Substitutions in a nanobody designed against CutA

The target is the bacterial divalent-cation tolerance protein CutA: MILVATTTPDRATADAIAAALVEQRLAACVQISGPITSVYRWEGAVETGQEWLCTAKTTAERWLEVERLVTELHPYETPELIATPITHASPVYAEWLREQVAESAGRSR

The starting nanobody, numbered sequentially along its chain, is: QVQLVESGGGLVQAGGSLRLSCVVSGSISLNYWFGWYRQAPGKQRELVAAIAKNGYPIYVDSVKGRFTISKDNAKKTVYLQMNSLKPEDTADYFCNLYLGHPPHGQVWGQGTQVTVSS

Everything said here about structures and binding comes from computed predictions, and none of it has been measured.

The first trial makes W33Y in CDR1 of the binder, and the substitution is predicted to be very harmful. Trp33 lies against the target's loop residues His74 and Pro75, whereas with tyrosine the complex cannot be modelled reliably. The smaller ring or its hydroxyl may suit this spot poorly, but there is no dependable structure to check. The starting design remains the running best.

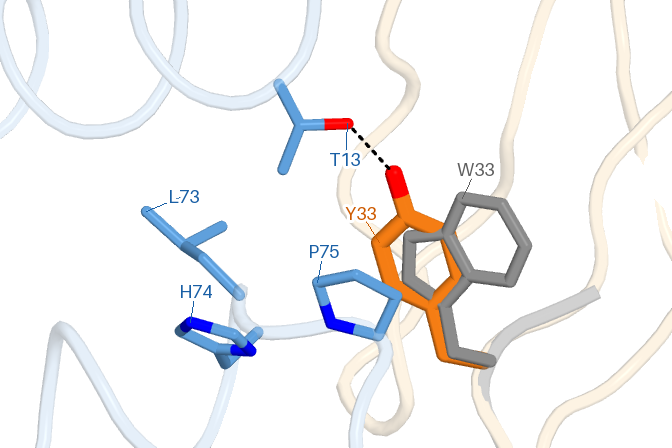
W33Y beside target residues Leu73, His74 and Pro75, with the old side chain in gray, the new one in orange and the target's residues in blue. Here and below, any dashes link polar atoms that lie close in one sampled model; the description keeps to bonds found in a majority of the models.

Trial 2 combines K53Y in CDR2 with G100Y and P103M in CDR3, giving a far poorer predicted binder. In the running best, Lys53 hydrogen-bonds to the backbone of target Glu72 and Tyr76, the Gly100 backbone bonds to target Glu77, and Pro103 rests on target Tyr40 and Glu51. The variant has no trustworthy placement. Added bulk at close contacts is a plausible cause, though no single substitution can be blamed.

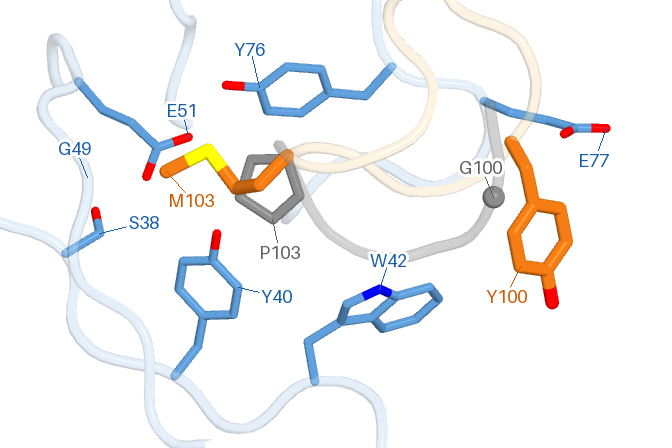
P103M and G100Y near target residues Tyr40, Glu51, Tyr76 and Glu77.

Predicted binding is sharply reduced in trial 3 by Y98L and G105T, both in CDR3. The ring of Tyr98 covers target Pro9, Pro75 and Tyr76, while Gly105 only grazes target Trp42. The model no longer settles on a binding mode, so losing the aromatic surface and stiffening the loop both remain possible explanations.

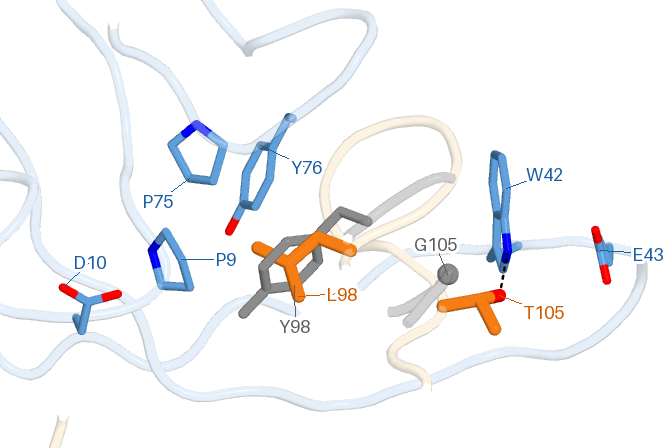
Y98L and G105T with target residues Pro9, Trp42, Pro75 and Tyr76.

In trial 4, the CDR2 substitution A52L is computed to be strongly unfavorable. The methyl group of Ala52 meets target Leu73 at the end of a helix, and with leucine there the nanobody's position becomes uncertain. Both side chains are nonpolar, so the likely problem is a lack of room.

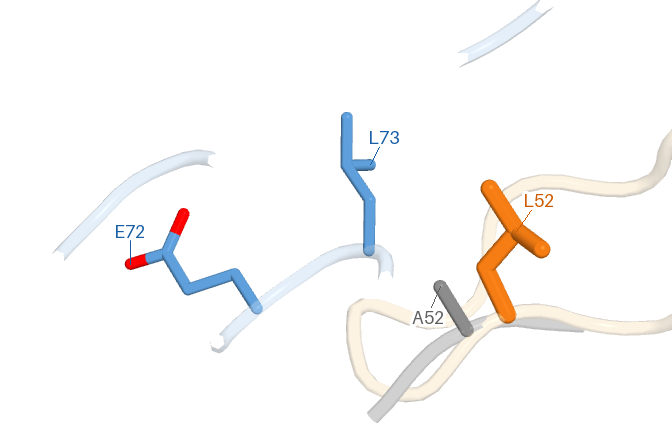
A52L next to target residues Glu72 and Leu73.

Trial 5 brings together K53Y and Y56F in CDR2 and Y98V in CDR3, and the result is expected to be a much weaker binder. It alters the lysine that bonds to the target backbone, the tyrosine beside target Leu73 and the ring over target Pro9, Pro75 and Tyr76. No credible complex emerges. K53Y is shared with trial 2, which makes it suspect, but neither trial isolates it.

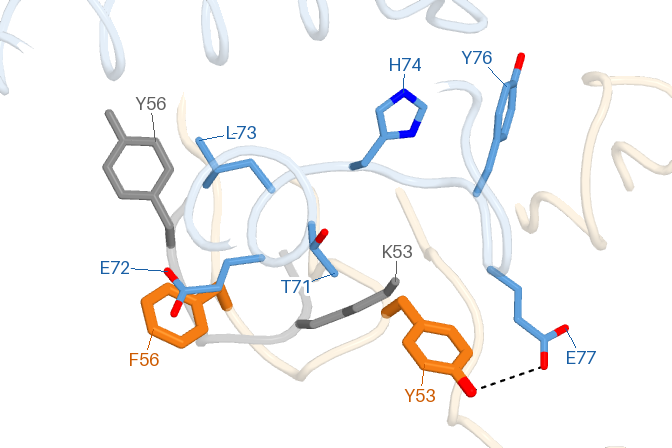
K53Y and Y56F near target residues Glu72, Leu73 and Tyr76.

I58A, the CDR2 substitution of trial 6, is predicted to be very harmful. Ile58 reaches Ala12 and Ala16 on one face of a target helix, while alanine makes no lasting contact with the target. Since those target side chains are so short, the binder probably has to supply the nonpolar bulk that fills the gap.

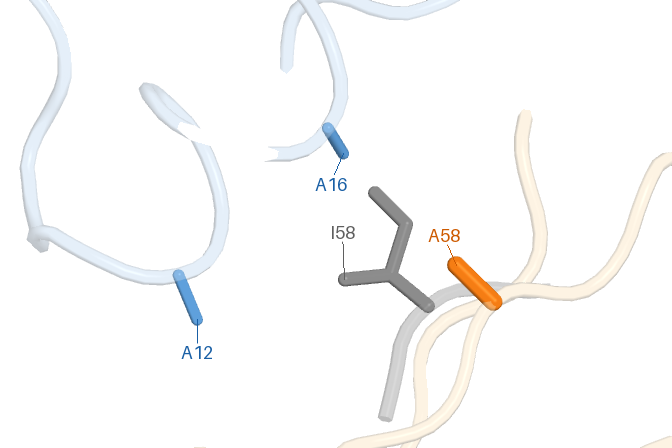
I58A opposite target residues Ala12 and Ala16.

Trial 7 makes P102G in CDR3, and predicted binding is improved. Pro102 has no consistent contact with the target. Glycine merely brushes target Tyr40 and Tyr76, but the neighboring binder residue His101 now lies against Tyr40 as well. Removing the proline ring may let the loop settle closer to the target strand. This design becomes the running best.

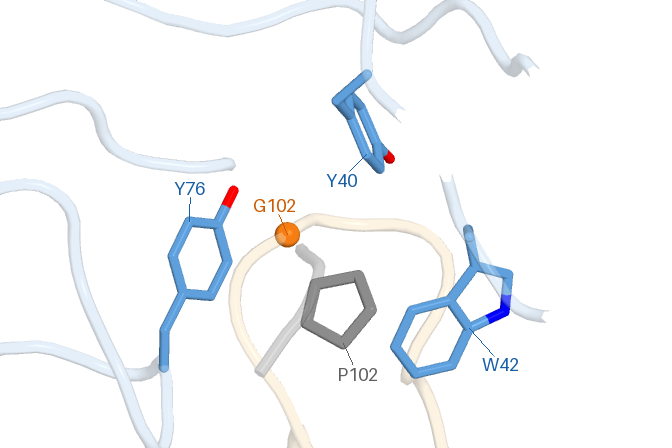
P102G near target residues Tyr40, Trp42 and Tyr76.

With H101P, also in CDR3, trial 8 leaves predicted binding essentially unchanged. His101 touches target Tyr40 and Thr78, whereas proline leans on target Trp42, and the binder's His104 loses a hydrogen bond to Tyr40. The new contact may offset those given up. The running best keeps His101.

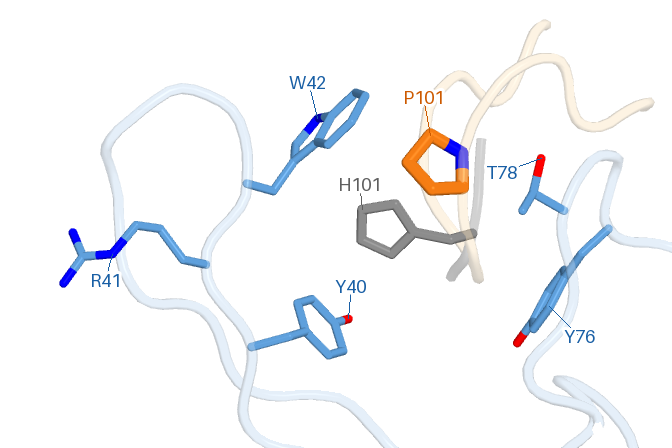
H101P among target residues Tyr40, Trp42 and Thr78.

Trial 9 tests Y98N alone and yields a poorer predicted binder. Asn98 stays against target Tyr76 and gains a backbone-to-backbone hydrogen bond with target Glu77, but it gives up Pro9 and Pro75. Elsewhere in the binder, Trp33 gains a bond to the backbone of target Leu73, while Tyr32 and Gly100 lose bonds to Glu77. In this setting the losses apparently outweigh the gains, and Tyr98 stays.

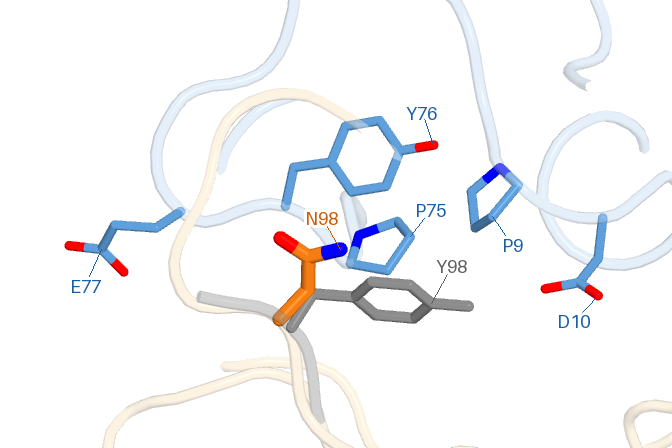
Y98N with target residues Pro9, Pro75, Tyr76 and Glu77.

Y32K in CDR1 and H104A in CDR3, paired in trial 10, are predicted to be helpful. Lys32 replaces the tyrosine's hydrogen bond to target Glu77 with a salt bridge, a natural match for a carboxylate. Ala104 cannot make the histidine's side-chain bond to target Tyr40, but it still sits against Tyr40, Trp42 and Glu47, and its backbone now bonds to Trp42 as well as Tyr40. The binder's His101 gains a bond to the backbone of target Arg41, while Gly100 loses one to Glu77. Charge pairing, a closer fit to the strand or both could be responsible. The two substitutions enter the running best.

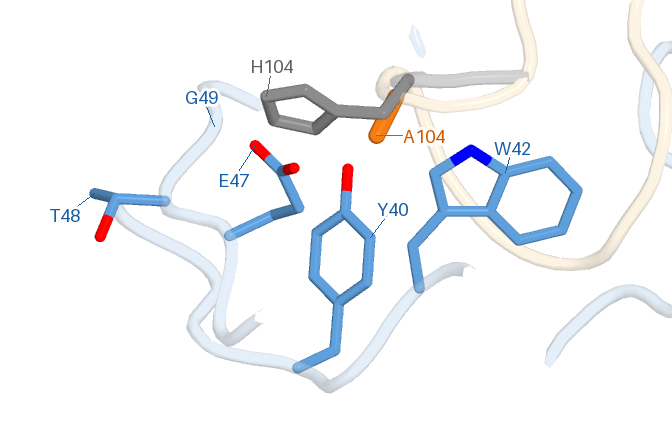
H104A against target residues Tyr40, Trp42 and Glu47.

Trial 11 introduces Y98L and G102L in CDR3, a pair computed to be highly unfavorable. Leu98 touches the same target residues as the tyrosine, and Leu102 makes fuller contact than glycine, lying on target Tyr40 and Trp42. However, the binder loses the hydrogen bonds from His101 to target Arg41 and from Ala104 to Trp42, along with Asn54's contact with target Glu72. Leu102 may wedge the loop off the strand, although Leu98 could contribute too.

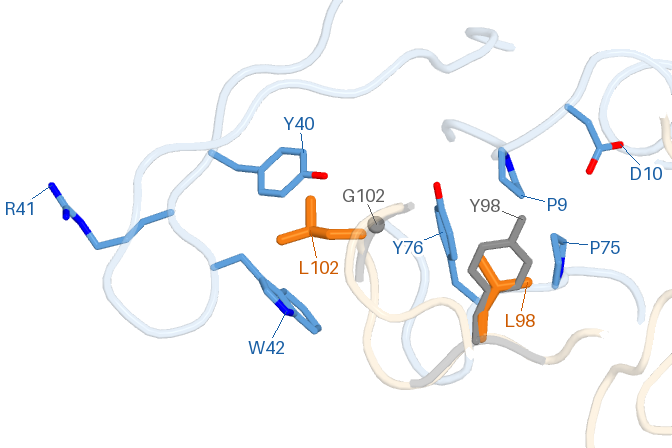
Y98L and G102L with target residues Pro9, Tyr40, Trp42, Pro75 and Tyr76.

In trial 12, W33F in CDR1 and H101Y in CDR3 are together predicted to be harmless, without a clear benefit. Phe33 keeps target His74 and Pro75 and adds Thr13 and Leu73, while the binder's Ile58 picks up target Ala12. Tyr101 retains target Thr78 but loses Tyr40 and the bond to Arg41. CDR3 also rearranges: Gly102 bonds to the Thr78 backbone and Pro103 meets target Tyr76, but Gly100 loses its backbone bond to Glu77 and Ala104 its bonds to Tyr40 and Trp42. Gains and losses may cancel, and neither substitution is kept.

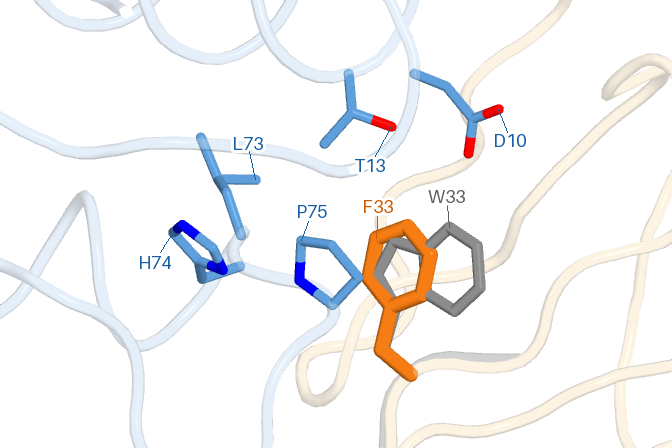
W33F among target residues Thr13, Leu73, His74 and Pro75.

Trial 13 makes Y98K and A104Q in CDR3, and this variant is expected to be a far weaker binder. Lys98 reaches target Pro9 and Pro75 but not Tyr76. Gln104 still touches target Tyr40 and Trp42, yet lacks alanine's backbone bonds to them and its contact with Glu47. The binder's Gly100 and His101 also lose bonds to the backbone of target Thr78 and Arg41. A charge beside two prolines or a longer side chain against the strand could each unseat the loop.

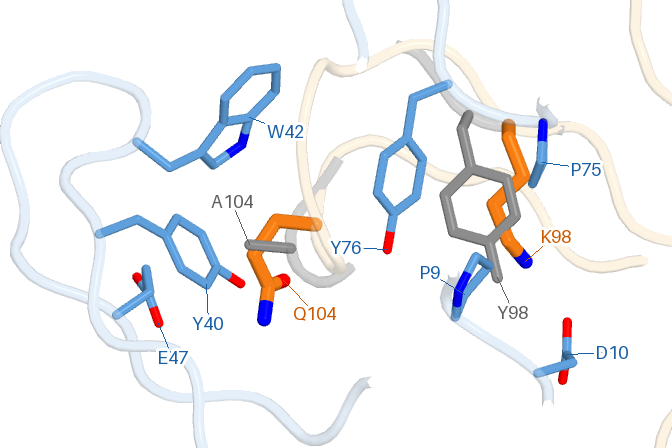
Y98K and A104Q with target residues Pro9, Tyr40, Trp42, Glu47 and Pro75.

Trial 14 combines W33F in CDR1 with Y98N and Q106A in CDR3, producing a better predicted binder. Phe33 again extends from target His74 and Pro75 to Thr13 and Leu73. Asn98 again trades Pro9 and Pro75 for a backbone bond with target Glu77, while staying against Tyr76. Position 106 has no persistent target contact before or after. The binder's Ile58 gains target Ala12, and His101 gains Trp42.

Y98N alone was computed to be unfavorable in trial 9, so its surroundings seem to matter. Perhaps Phe33 makes up for the lost nonpolar contact, or Lys32 holds Glu77 where Tyr32 let go, but no substitution can be credited individually. All three pass into the running best.

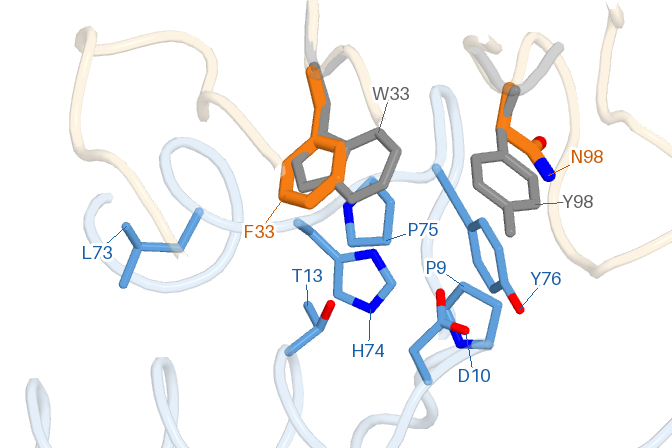
W33F and Y98N with target residues Thr13, Leu73, His74, Pro75 and Tyr76.

Predicted binding is about the same after I58V, the CDR2 substitution in trial 15. Valine touches target Ala12 and Ala16 just as isoleucine does. Set beside the alanine of trial 6, this suggests that a branched side chain can lose one carbon and still span the gap. The running best retains Ile58.

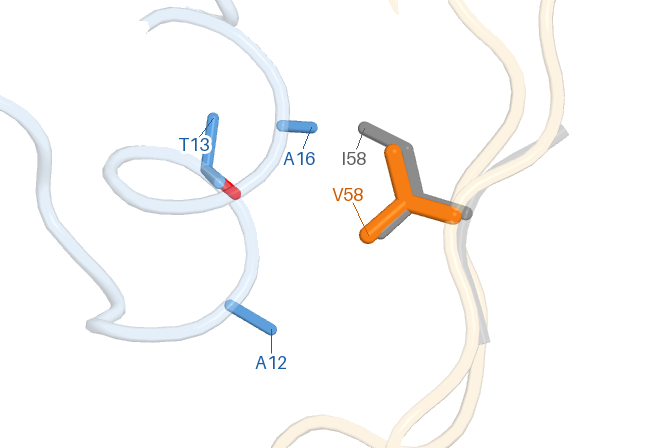
I58V facing target residues Ala12, Thr13 and Ala16.

Trial 16 places L99W and G102L in CDR3, and the pair is predicted to be harmful. Leu99 skims target Trp42 and Glu77, and the larger tryptophan skims only Glu77. Leu102 again lies on target Tyr40 and Trp42, while the binder's His101 loses its bond to Arg41 and its contact with Trp42, and Ala104 loses its bond to Trp42. The same bonds disappeared in trial 11, which points toward Leu102, though it is never tested alone.

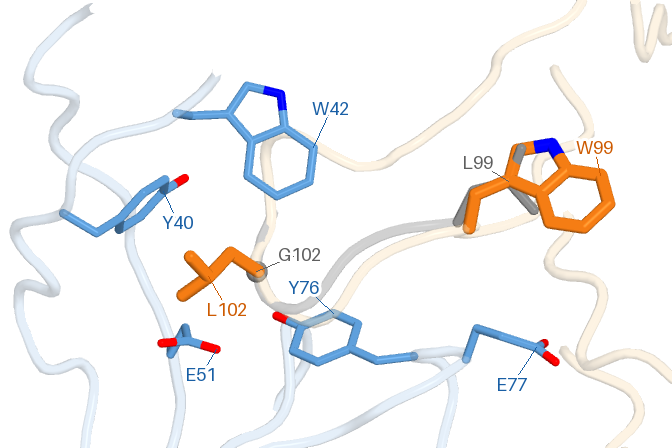
G102L and L99W near target residues Tyr40, Trp42 and Glu77.

P103K, in CDR3, is computed to be neutral in trial 17. Pro103 rests on target Tyr40 and Glu51. Lysine instead touches target Pro9, bonds through its backbone to Tyr40 and Tyr76, and reaches the backbone of Gln50. These polar contacts bring no clear advantage, perhaps because they cost the rigidity and snug fit of proline. Pro103 is retained.

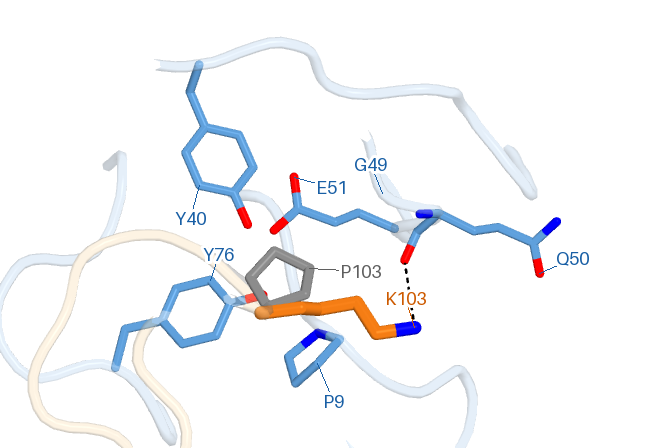
P103K with target residues Pro9, Tyr40, Gln50, Glu51 and Tyr76.

In trial 18, F33L in CDR1 and I58F in CDR2 reduce predicted binding. Leu33 keeps target Leu73, His74 and Pro75 but misses Thr13, and Phe58 keeps Ala16 but misses Ala12. Nearby binder residues shift: framework Leu47 moves from target Asp10 to Ala12, Ala52 moves from Leu73 to Glu72, and Lys53 exchanges its bond with the Glu72 backbone for one with the side chain. Shrinking one residue while enlarging the other seems to skew the fit against the helices, and neither substitution is adopted.

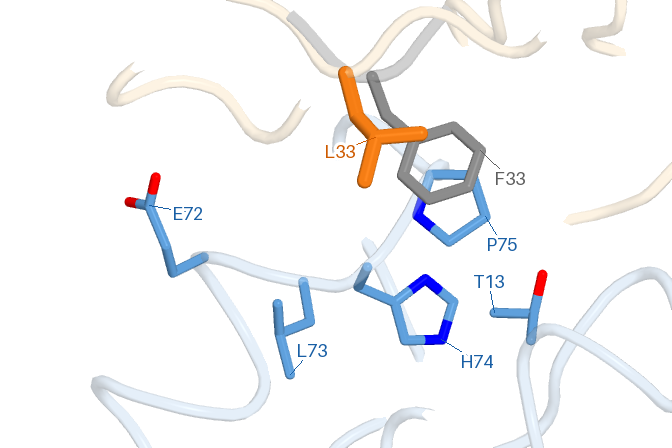
F33L beside target residues Thr13, Leu73, His74 and Pro75.

The best design overall is the one from trial 14, carrying Y32K, W33F, Y98N, P102G, H104A and Q106A. It is a far better predicted binder than the start, with a confidently modelled interface.

Its sequence is: QVQLVESGGGLVQAGGSLRLSCVVSGSISLNKFFGWYRQAPGKQRELVAAIAKNGYPIYVDSVKGRFTISKDNAKKTVYLQMNSLKPEDTADYFCNLNLGHGPAGAVWGQGTQVTVSS

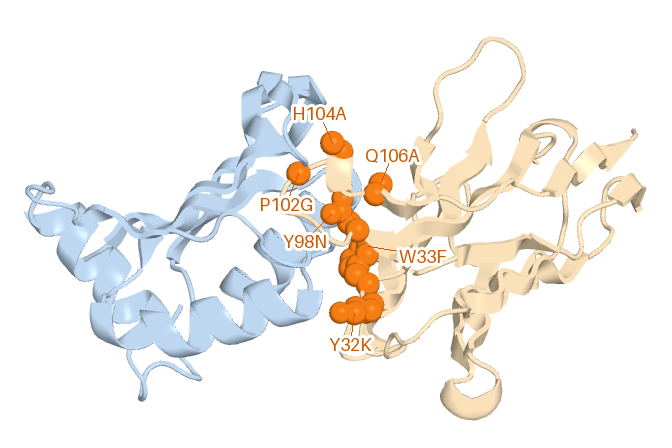
The whole final complex, with the target in pale blue, the binder in pale orange and the side chains that differ from the start as orange spheres.

Against the helices and adjoining loop of CutA, the predictions favor nonpolar side chains of closely matched size. That means phenylalanine at binder position 33, touching target Thr13, Leu73, His74 and Pro75, alanine at 52 against Leu73, and isoleucine or valine at 58 over Ala12 and Ala16. Binder Lys53, Asn54 and Tyr56 hold the helix end from Thr71 to Leu73, and framework Tyr37 and Leu47 meet target Asp10, though none of these is tested alone.

Around target Glu77, the favored design offers a positive charge at position 32 and backbone hydrogen bonds from Asn98 and Gly100, with the asparagine succeeding only in combination. Along target Tyr40 to Trp42, the predictions favor a compact CDR3, with glycine at 102 and alanine at 104, that lets His101 and the loop's backbone bond to the strand. Positions 101 and 103 tolerate some variation.

The clearest things to avoid are tyrosine at 33, leucine at 52 and alanine at 58. Tyrosine at 53, leucine, valine or lysine at 98, leucine at 102 and glutamine at 104 also call for caution, although each appears only alongside other substitutions. In these predictions, added side-chain contact on the strand does not pay when it comes at the expense of hydrogen bonds along the backbone.